Target, a proteinase inhibitor I42 chagasin domain-containing protein from Nocardioides: MATSRSLPNVVTLADPRPGTVVGVAPGSRLRLRLRSGIGASRWHLADRPGNLLPLFSGDSELSFLVFDGAPATLRLERRNARSQAVREVRELRIEVCDADELAAAGRRSA
Starting nanobody, with residues numbered sequentially along the chain: QVQLQESGGGLVQPGGSLRLSCAASGFTFSINAVGWFRQAPGKEREFVAASIRSRGITNYADSVKGRFTISTDNAKNTVYLQMNSLNSGDTAVYYCAAWDVGRGTTGSIELADYWGQGTQVTVSS

Every structure and every binding outcome below was computed, not measured, and any of them could be wrong.

## Candidate 1: I52V and R103G

This candidate shortened a CDR2 side chain, I52V, and removed one from CDR3, R103G. It was predicted to bind about as well as the starting design, which stayed the current lead.

I52 had rested against the target's L65 and F67, and V52 kept only F67. The backbone of R103 had hydrogen-bonded to the target's R48. G103 lost that bond, and the backbone pairing between the binder's T105 and R48 went too. The contacts show losses only, so they do not explain the near tie.

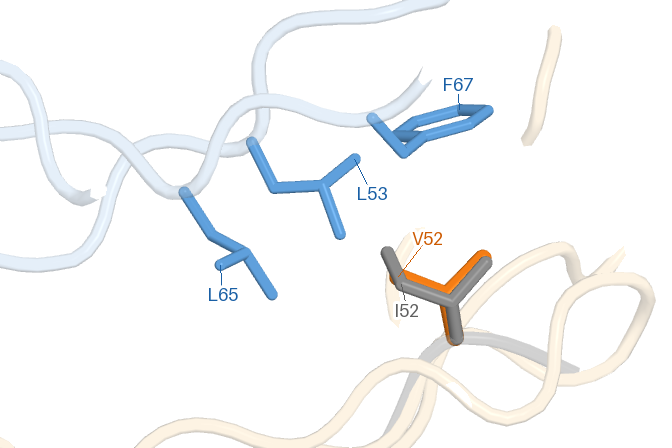
Close-up of I52V, with the old side chain in gray, the new one in orange and the target's L53, L65 and F67 in blue; the old binder is laid onto the new pose. In every panel, a dashed line is a polar contact in that particular model; a bond that most other predictions lack is treated as absent in the text.

## Candidate 2: G107N

G107N put a polar side chain on a CDR3 glycine. In silico it came out level with the current lead, which was kept.

G107 had paired backbone to backbone with the target's L45, and N107 held no lasting contact. Nearby, T105 lost its backbone pairing with R48, and I109 came away from L45 and P54. Glycine has no side chain, so asparagine's added bulk may have disturbed this stretch of the loop. Why so many lost contacts carried no predicted cost is unclear.

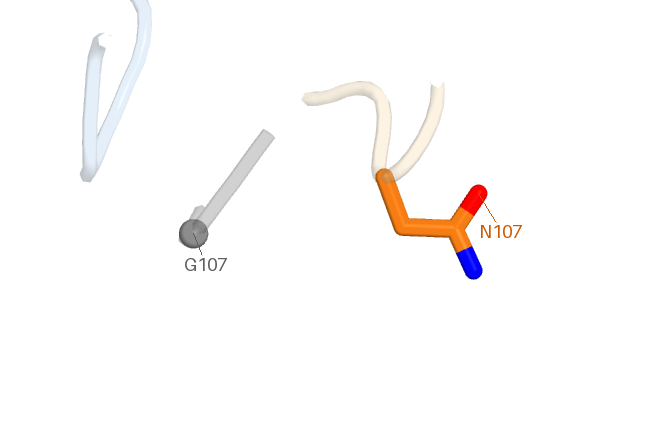
Close-up of G107N, with the old binder laid onto the new pose and no target residue near enough to be drawn.

## Candidate 3: T28N and I109L

Here T28N in CDR1 was combined with I109L in CDR3. The pair was expected neither to help nor to hurt, and the current lead stood.

Position 28 had no lasting contact with the target before or after. I109 had been buried among the target's L45, P54, S57 and L62, whereas L109 only grazed L45 and S57. Leucine is as greasy as isoleucine but differently branched, so shape, not polarity, probably explains the looser fit. That loss did not show up in the predicted binding.

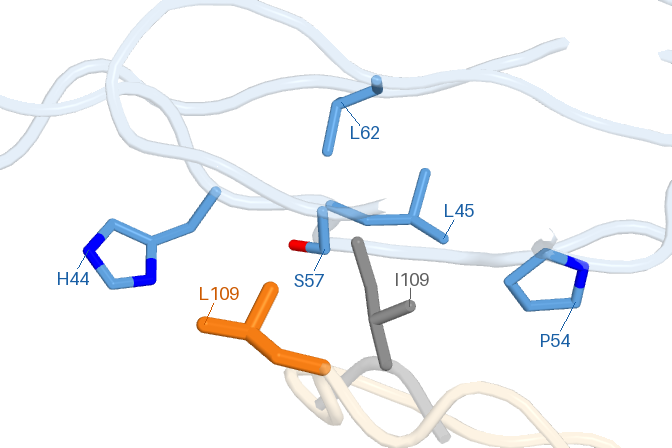
Close-up of I109L, with the target's H44, L45, P54, S57 and L62.

## Candidate 4: I52V

This candidate made the CDR2 edit I52V alone. It was predicted to bind more tightly than the starting design and became the current lead.

As before, the shorter side chain gave up L65 and kept F67. This time, however, the surroundings rearranged: the binder's A33 met L53, I57 reached F67, and W99 settled against P54. In exchange, N32 left F67 and I109 left P54. One inference is that the smaller valine gave its neighbors room to fit the target's nonpolar surface. Since I52V with R103G had only tied, R103G probably cost something in that pairing.

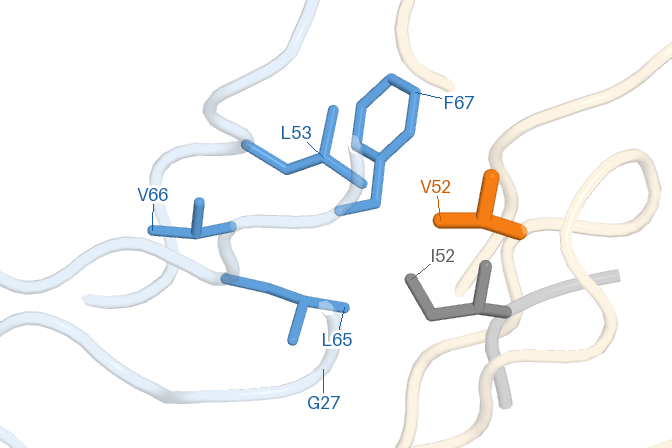
Close-up of I52V, with the target's G27, L53, L65, V66 and F67.

## Candidate 5: I31T and T106Y

Built on V52, this candidate joined I31T in CDR1 to T106Y in CDR3. It outperformed the current lead in silico and took its place.

Position 31 had no lasting contact with the target, either as isoleucine or as threonine. T106 had none either, but Y106 lay against the target's D47. Tyrosine's large, partly polar ring can plausibly cover ground that threonine is too small to reach. The contacts therefore point toward Y106, but the edits were made together, so this result cannot divide the credit.

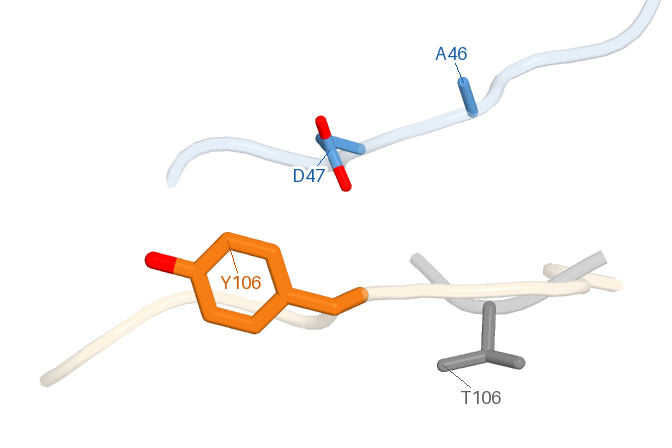
Close-up of T106Y, with the target's A46 and D47 and the old binder laid onto the new pose.

## Candidate 6: Y106V and D113L

Two CDR3 edits came together here, Y106V and D113L. The candidate was predicted to bind far more weakly, so the current lead was unchanged.

In the lead, Y106 covered D47, and D113 formed a salt bridge with the target's R48. The variant's binding position could not be modelled reliably, so its new contacts cannot be read. Leucine carries no charge and cannot replace the salt bridge, which is a likely part of the loss. The share due to Y106V is unknown.

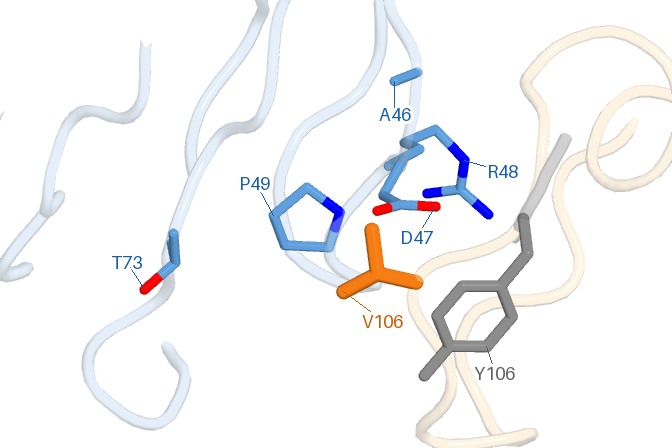
Close-up of Y106V, with the target's A46, D47, R48, P49 and T73 and the variant laid onto the earlier design's pose.

## Candidate 7: W99F and T105R

W99F and T105R, both in CDR3, made up this candidate. It fell far behind in the prediction, and the current lead remained.

W99 had touched R48, L53 and P54; the smaller F99 kept L53 and P54 but not R48. T105 had held R48 through a backbone pairing and a further hydrogen bond. R105 kept the pairing and lay against R48, but that set two positive charges close together, and their repulsion probably hurt. R55 gained a salt bridge with D68, and N59 gained contacts with G27 and R29. Meanwhile, the backbones of Y60 and D100 lost their hydrogen bonds to R29 and R48.

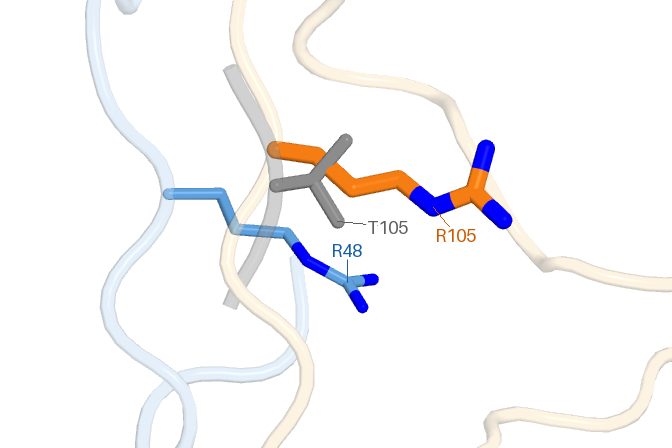
Close-up of T105R, with the target's R48.

## Candidate 8: T105Q and I109L

This candidate paired T105Q with I109L, again in CDR3. It was expected to hurt binding, and the current lead was retained.

Q105 kept the backbone pairing with R48 and rested against that residue, but the additional hydrogen bond T105 had made was gone. I109 had sat against L45, D47 and R48, while L109 touched L45 and P54. N59 gained a hydrogen bond to the backbone of G27. A plausible reading is that glutamine's extra length suited this spot less well than compact threonine, though I109L may share the blame.

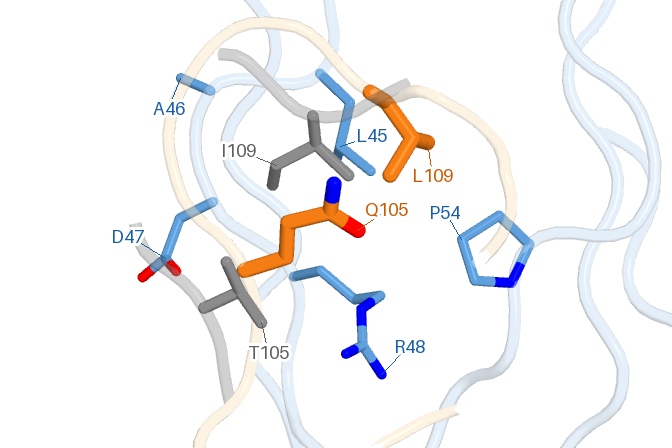
Close-up of I109L and T105Q, with the target's L45, A46, D47, R48 and P54.

## Candidate 9: V52R and V101L

V52R in CDR2 was made alongside V101L in CDR3. The pair was predicted to bind much more weakly, leaving the current lead in place.

On paper, R52 looked productive: it stayed against F67 and added a salt bridge with the target's D68. L101 also kept its predecessor's contact with F67. R55 gained a bridge to D68 as well, and A33 reached F67. Elsewhere, F37 left L55, W99 left R48, and the backbone of D100 lost its bond to R48. Perhaps a long, charged side chain fits poorly where a small nonpolar one had sat, but the contacts alone do not account for so large a drop.

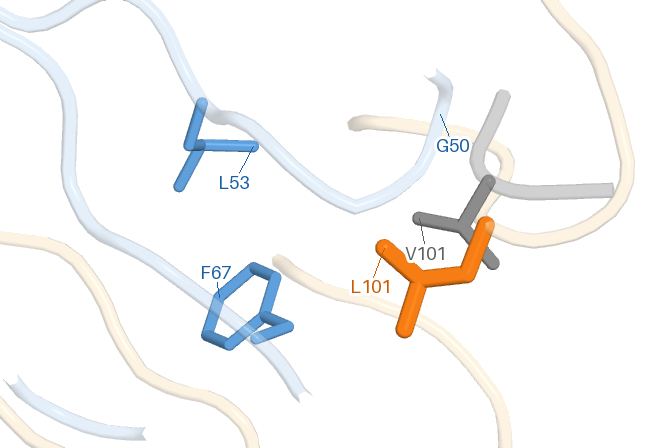
Close-up of V101L, with the target's G50, L53 and F67.

## Candidate 10: I57F and W99F

I57F in CDR2 joined W99F in CDR3. In silico the candidate underperformed badly, and the current lead was kept.

I57 had nestled against G27, L65 and F67, while W99 had covered R48, L53 and P54. No dependable pose came out of the modelling, so what either phenylalanine touched is unknown. One edit enlarged a side chain and the other shrank one, so a poorer fit at both places is a reasonable guess, but no more than that.

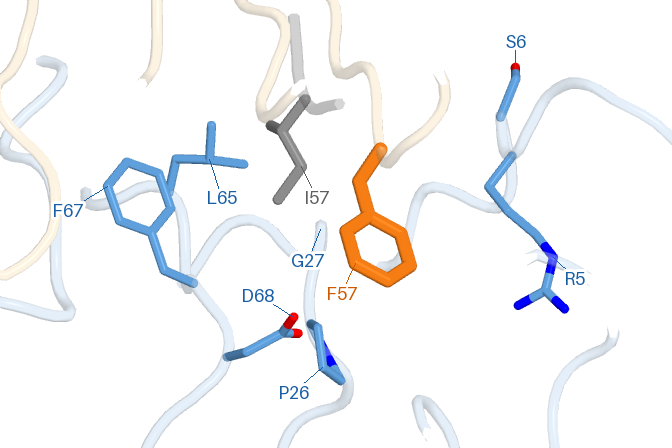
Close-up of I57F, with the target's R5, S6, P26, G27, L65, F67 and D68.

## Candidate 11: D100G and I109S

D100G and I109S both fell in CDR3. Weaker binding was predicted for the pair, so the current lead held.

The backbone of D100 had hydrogen-bonded to R48, and at G100 that bond was missing. I109's contacts with L45, D47 and R48 shrank to a light brush between S109 and L45. T105 lost both its links to R48, and V101 moved off F67. Serine is small and polar, so it probably could not fill the space isoleucine had occupied. How much D100G added cannot be separated.

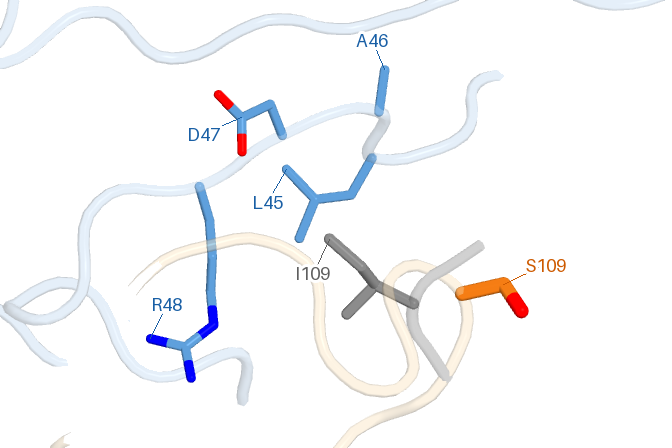
Close-up of I109S, with the target's L45, A46, D47 and R48.

## Candidate 12: Y106G

Y106G stripped the CDR3 tyrosine of its side chain. The candidate came out behind in the prediction, and the current lead was not replaced.

Y106's contact with D47 dwindled to almost nothing. W99 also left R48, and I109 left L45, while R55 gained a salt bridge with D68. As a single edit, this ties the loss to position 106: the tyrosine side chain appears to matter, presumably through the surface its ring covers.

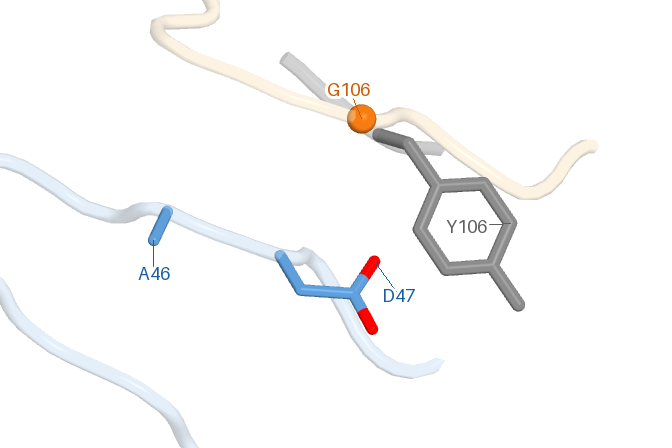
Close-up of Y106G, with the target's A46 and D47.

## Candidate 13: D100E

D100E lengthened an acidic CDR3 side chain without changing its charge. It was predicted to bind more weakly, and the current lead stayed.

The backbone hydrogen bond from position 100 to R48 was lost, as was T105's additional bond to R48. New bonds formed too: the R103 backbone to R48, G102 with G50 through their backbones, and N59 to the backbone of G27. Because the charge was unchanged, the extra length is the likelier culprit. Counting bonds would not have predicted this result.

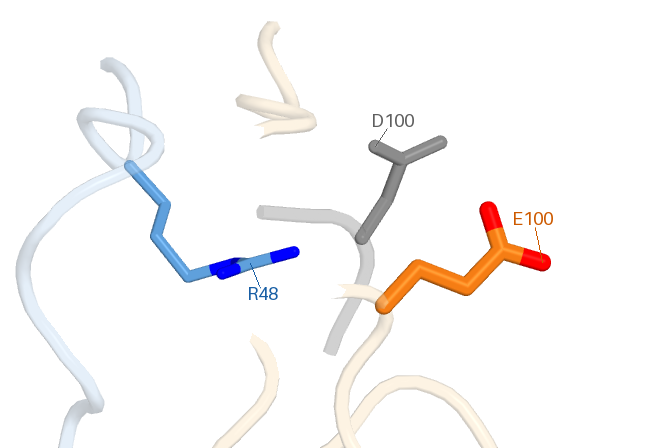
Close-up of D100E, with the target's R48.

## Candidate 14: D100A and I109L

This candidate combined D100A with I109L in CDR3. It was expected to hurt, and the current lead was carried forward.

A100 lost the backbone bond to R48. I109's firm contacts with L45, D47 and R48 gave way to faint ones between L109 and H44, L45 and S57. The backbone pairings of T105 with R48 and G107 with A46 also disappeared, though R55 gained its bridge to D68. Leucine's different branching may again have fitted less closely, but the two edits cannot be told apart here.

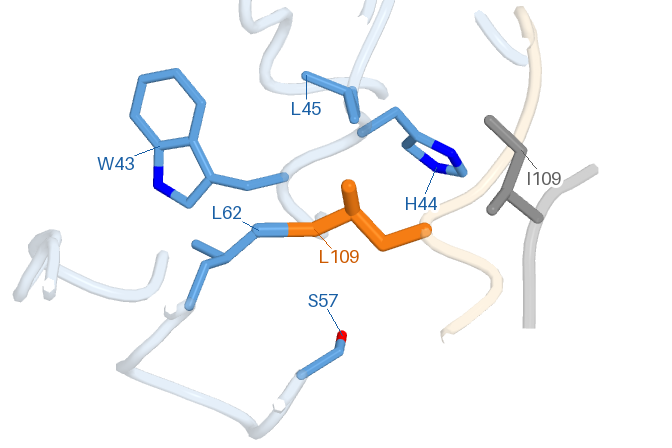
Close-up of I109L, with the target's W43, H44, L45, S57 and L62 and the old binder laid onto the new pose.

## Candidate 15: L111M

L111M swapped one nonpolar CDR3 side chain for another. The prediction put it far behind, so the current lead survived.

L111 had been lodged against P54, F56 and S57, and M111 held only F56. T105 also lost its additional hydrogen bond to R48, while R55 gained a salt bridge with D68. Both side chains are nonpolar, so shape and flexibility are the likelier issue. Even so, the drop was larger than these contacts would suggest.

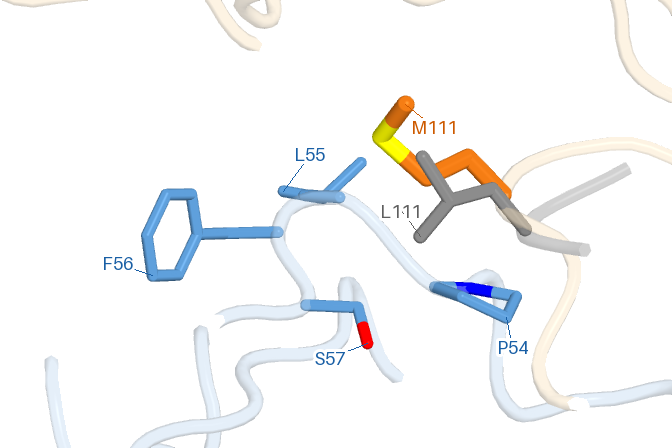
Close-up of L111M, with the target's P54, L55, F56 and S57.

## Candidate 16: W99F and D100E

W99F and D100E changed neighboring CDR3 residues. Much weaker binding was predicted, and the current lead kept its place.

F99 held L53 but lost R48 and P54, and the backbone of E100 no longer bonded to R48. The Y60 backbone lost its bond to R29. R55 gained a bridge to D68, and N59 gained contacts with G27 and R29. D100E alone had done less damage, which suggests that replacing tryptophan's broad aromatic surface added to the cost.

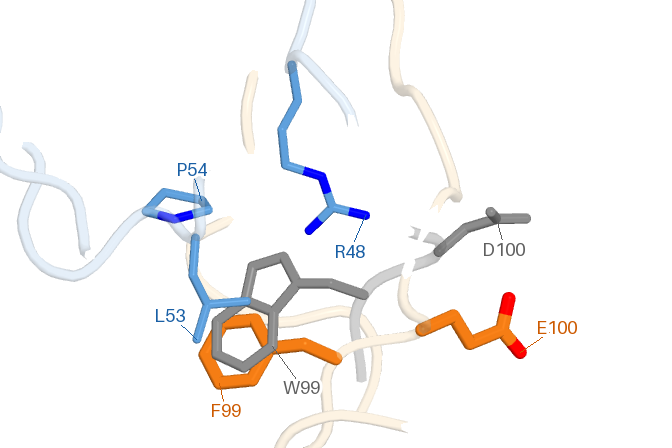
Close-up of W99F and D100E, with the target's R48, L53 and P54.

## The best design

The best design was the lead established by candidate 5, carrying I31T, I52V and T106Y. It was predicted to bind far more tightly than the starting nanobody.

Final nanobody: QVQLQESGGGLVQPGGSLRLSCAASGFTFSTNAVGWFRQAPGKEREFVAASVRSRGITNYADSVKGRFTISTDNAKNTVYLQMNSLNSGDTAVYYCAAWDVGRGTYGSIELADYWGQGTQVTVSS

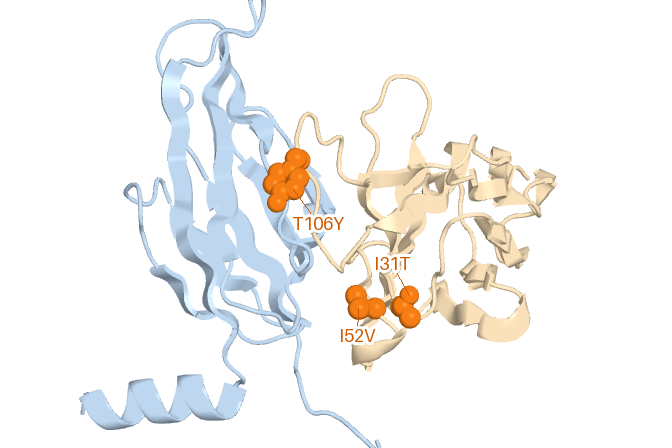
The whole final complex, with the target in pale blue, the binder in pale orange and the side chains that differ from the start as orange spheres.

## What this target wants from a binder

The predictions favor a binder that covers a nonpolar surface (L45, L53, P54, L55, F56, L65 and F67) while CDR3 holds on to R48.

In CDR2, they favor a small nonpolar residue at 52, where valine alone beat isoleucine and arginine, paired with V101L, did badly. Isoleucine looks suitable at 57, though phenylalanine was tried only alongside W99F.

In CDR3, tryptophan is favored at 99: phenylalanine fared badly all three times, but always with a partner. Leucine is favored at 111, where even methionine alone was costly. Isoleucine seems best at 109, with less certainty, because leucine and serine there always came with other edits and one leucine pairing merely tied. Tyrosine at 106 has firmer support, since removing its side chain alone hurt.

Around R48, the predictions favor aspartate at 100, where glutamate alone was worse. The contact seen there came from the backbone, so the side chain's own role is unclear. Threonine suits 105 better than glutamine or arginine did in their pairings, and an acidic residue at 113 can form a salt bridge with R48, though its loss was tested only together with Y106V.

The main things to avoid are added positive charge beside R48, and bulk or charge at position 52. It is also unwise to trust a single new contact: the salt bridge between R55 and D68 appeared in several candidates that were predicted to bind more weakly.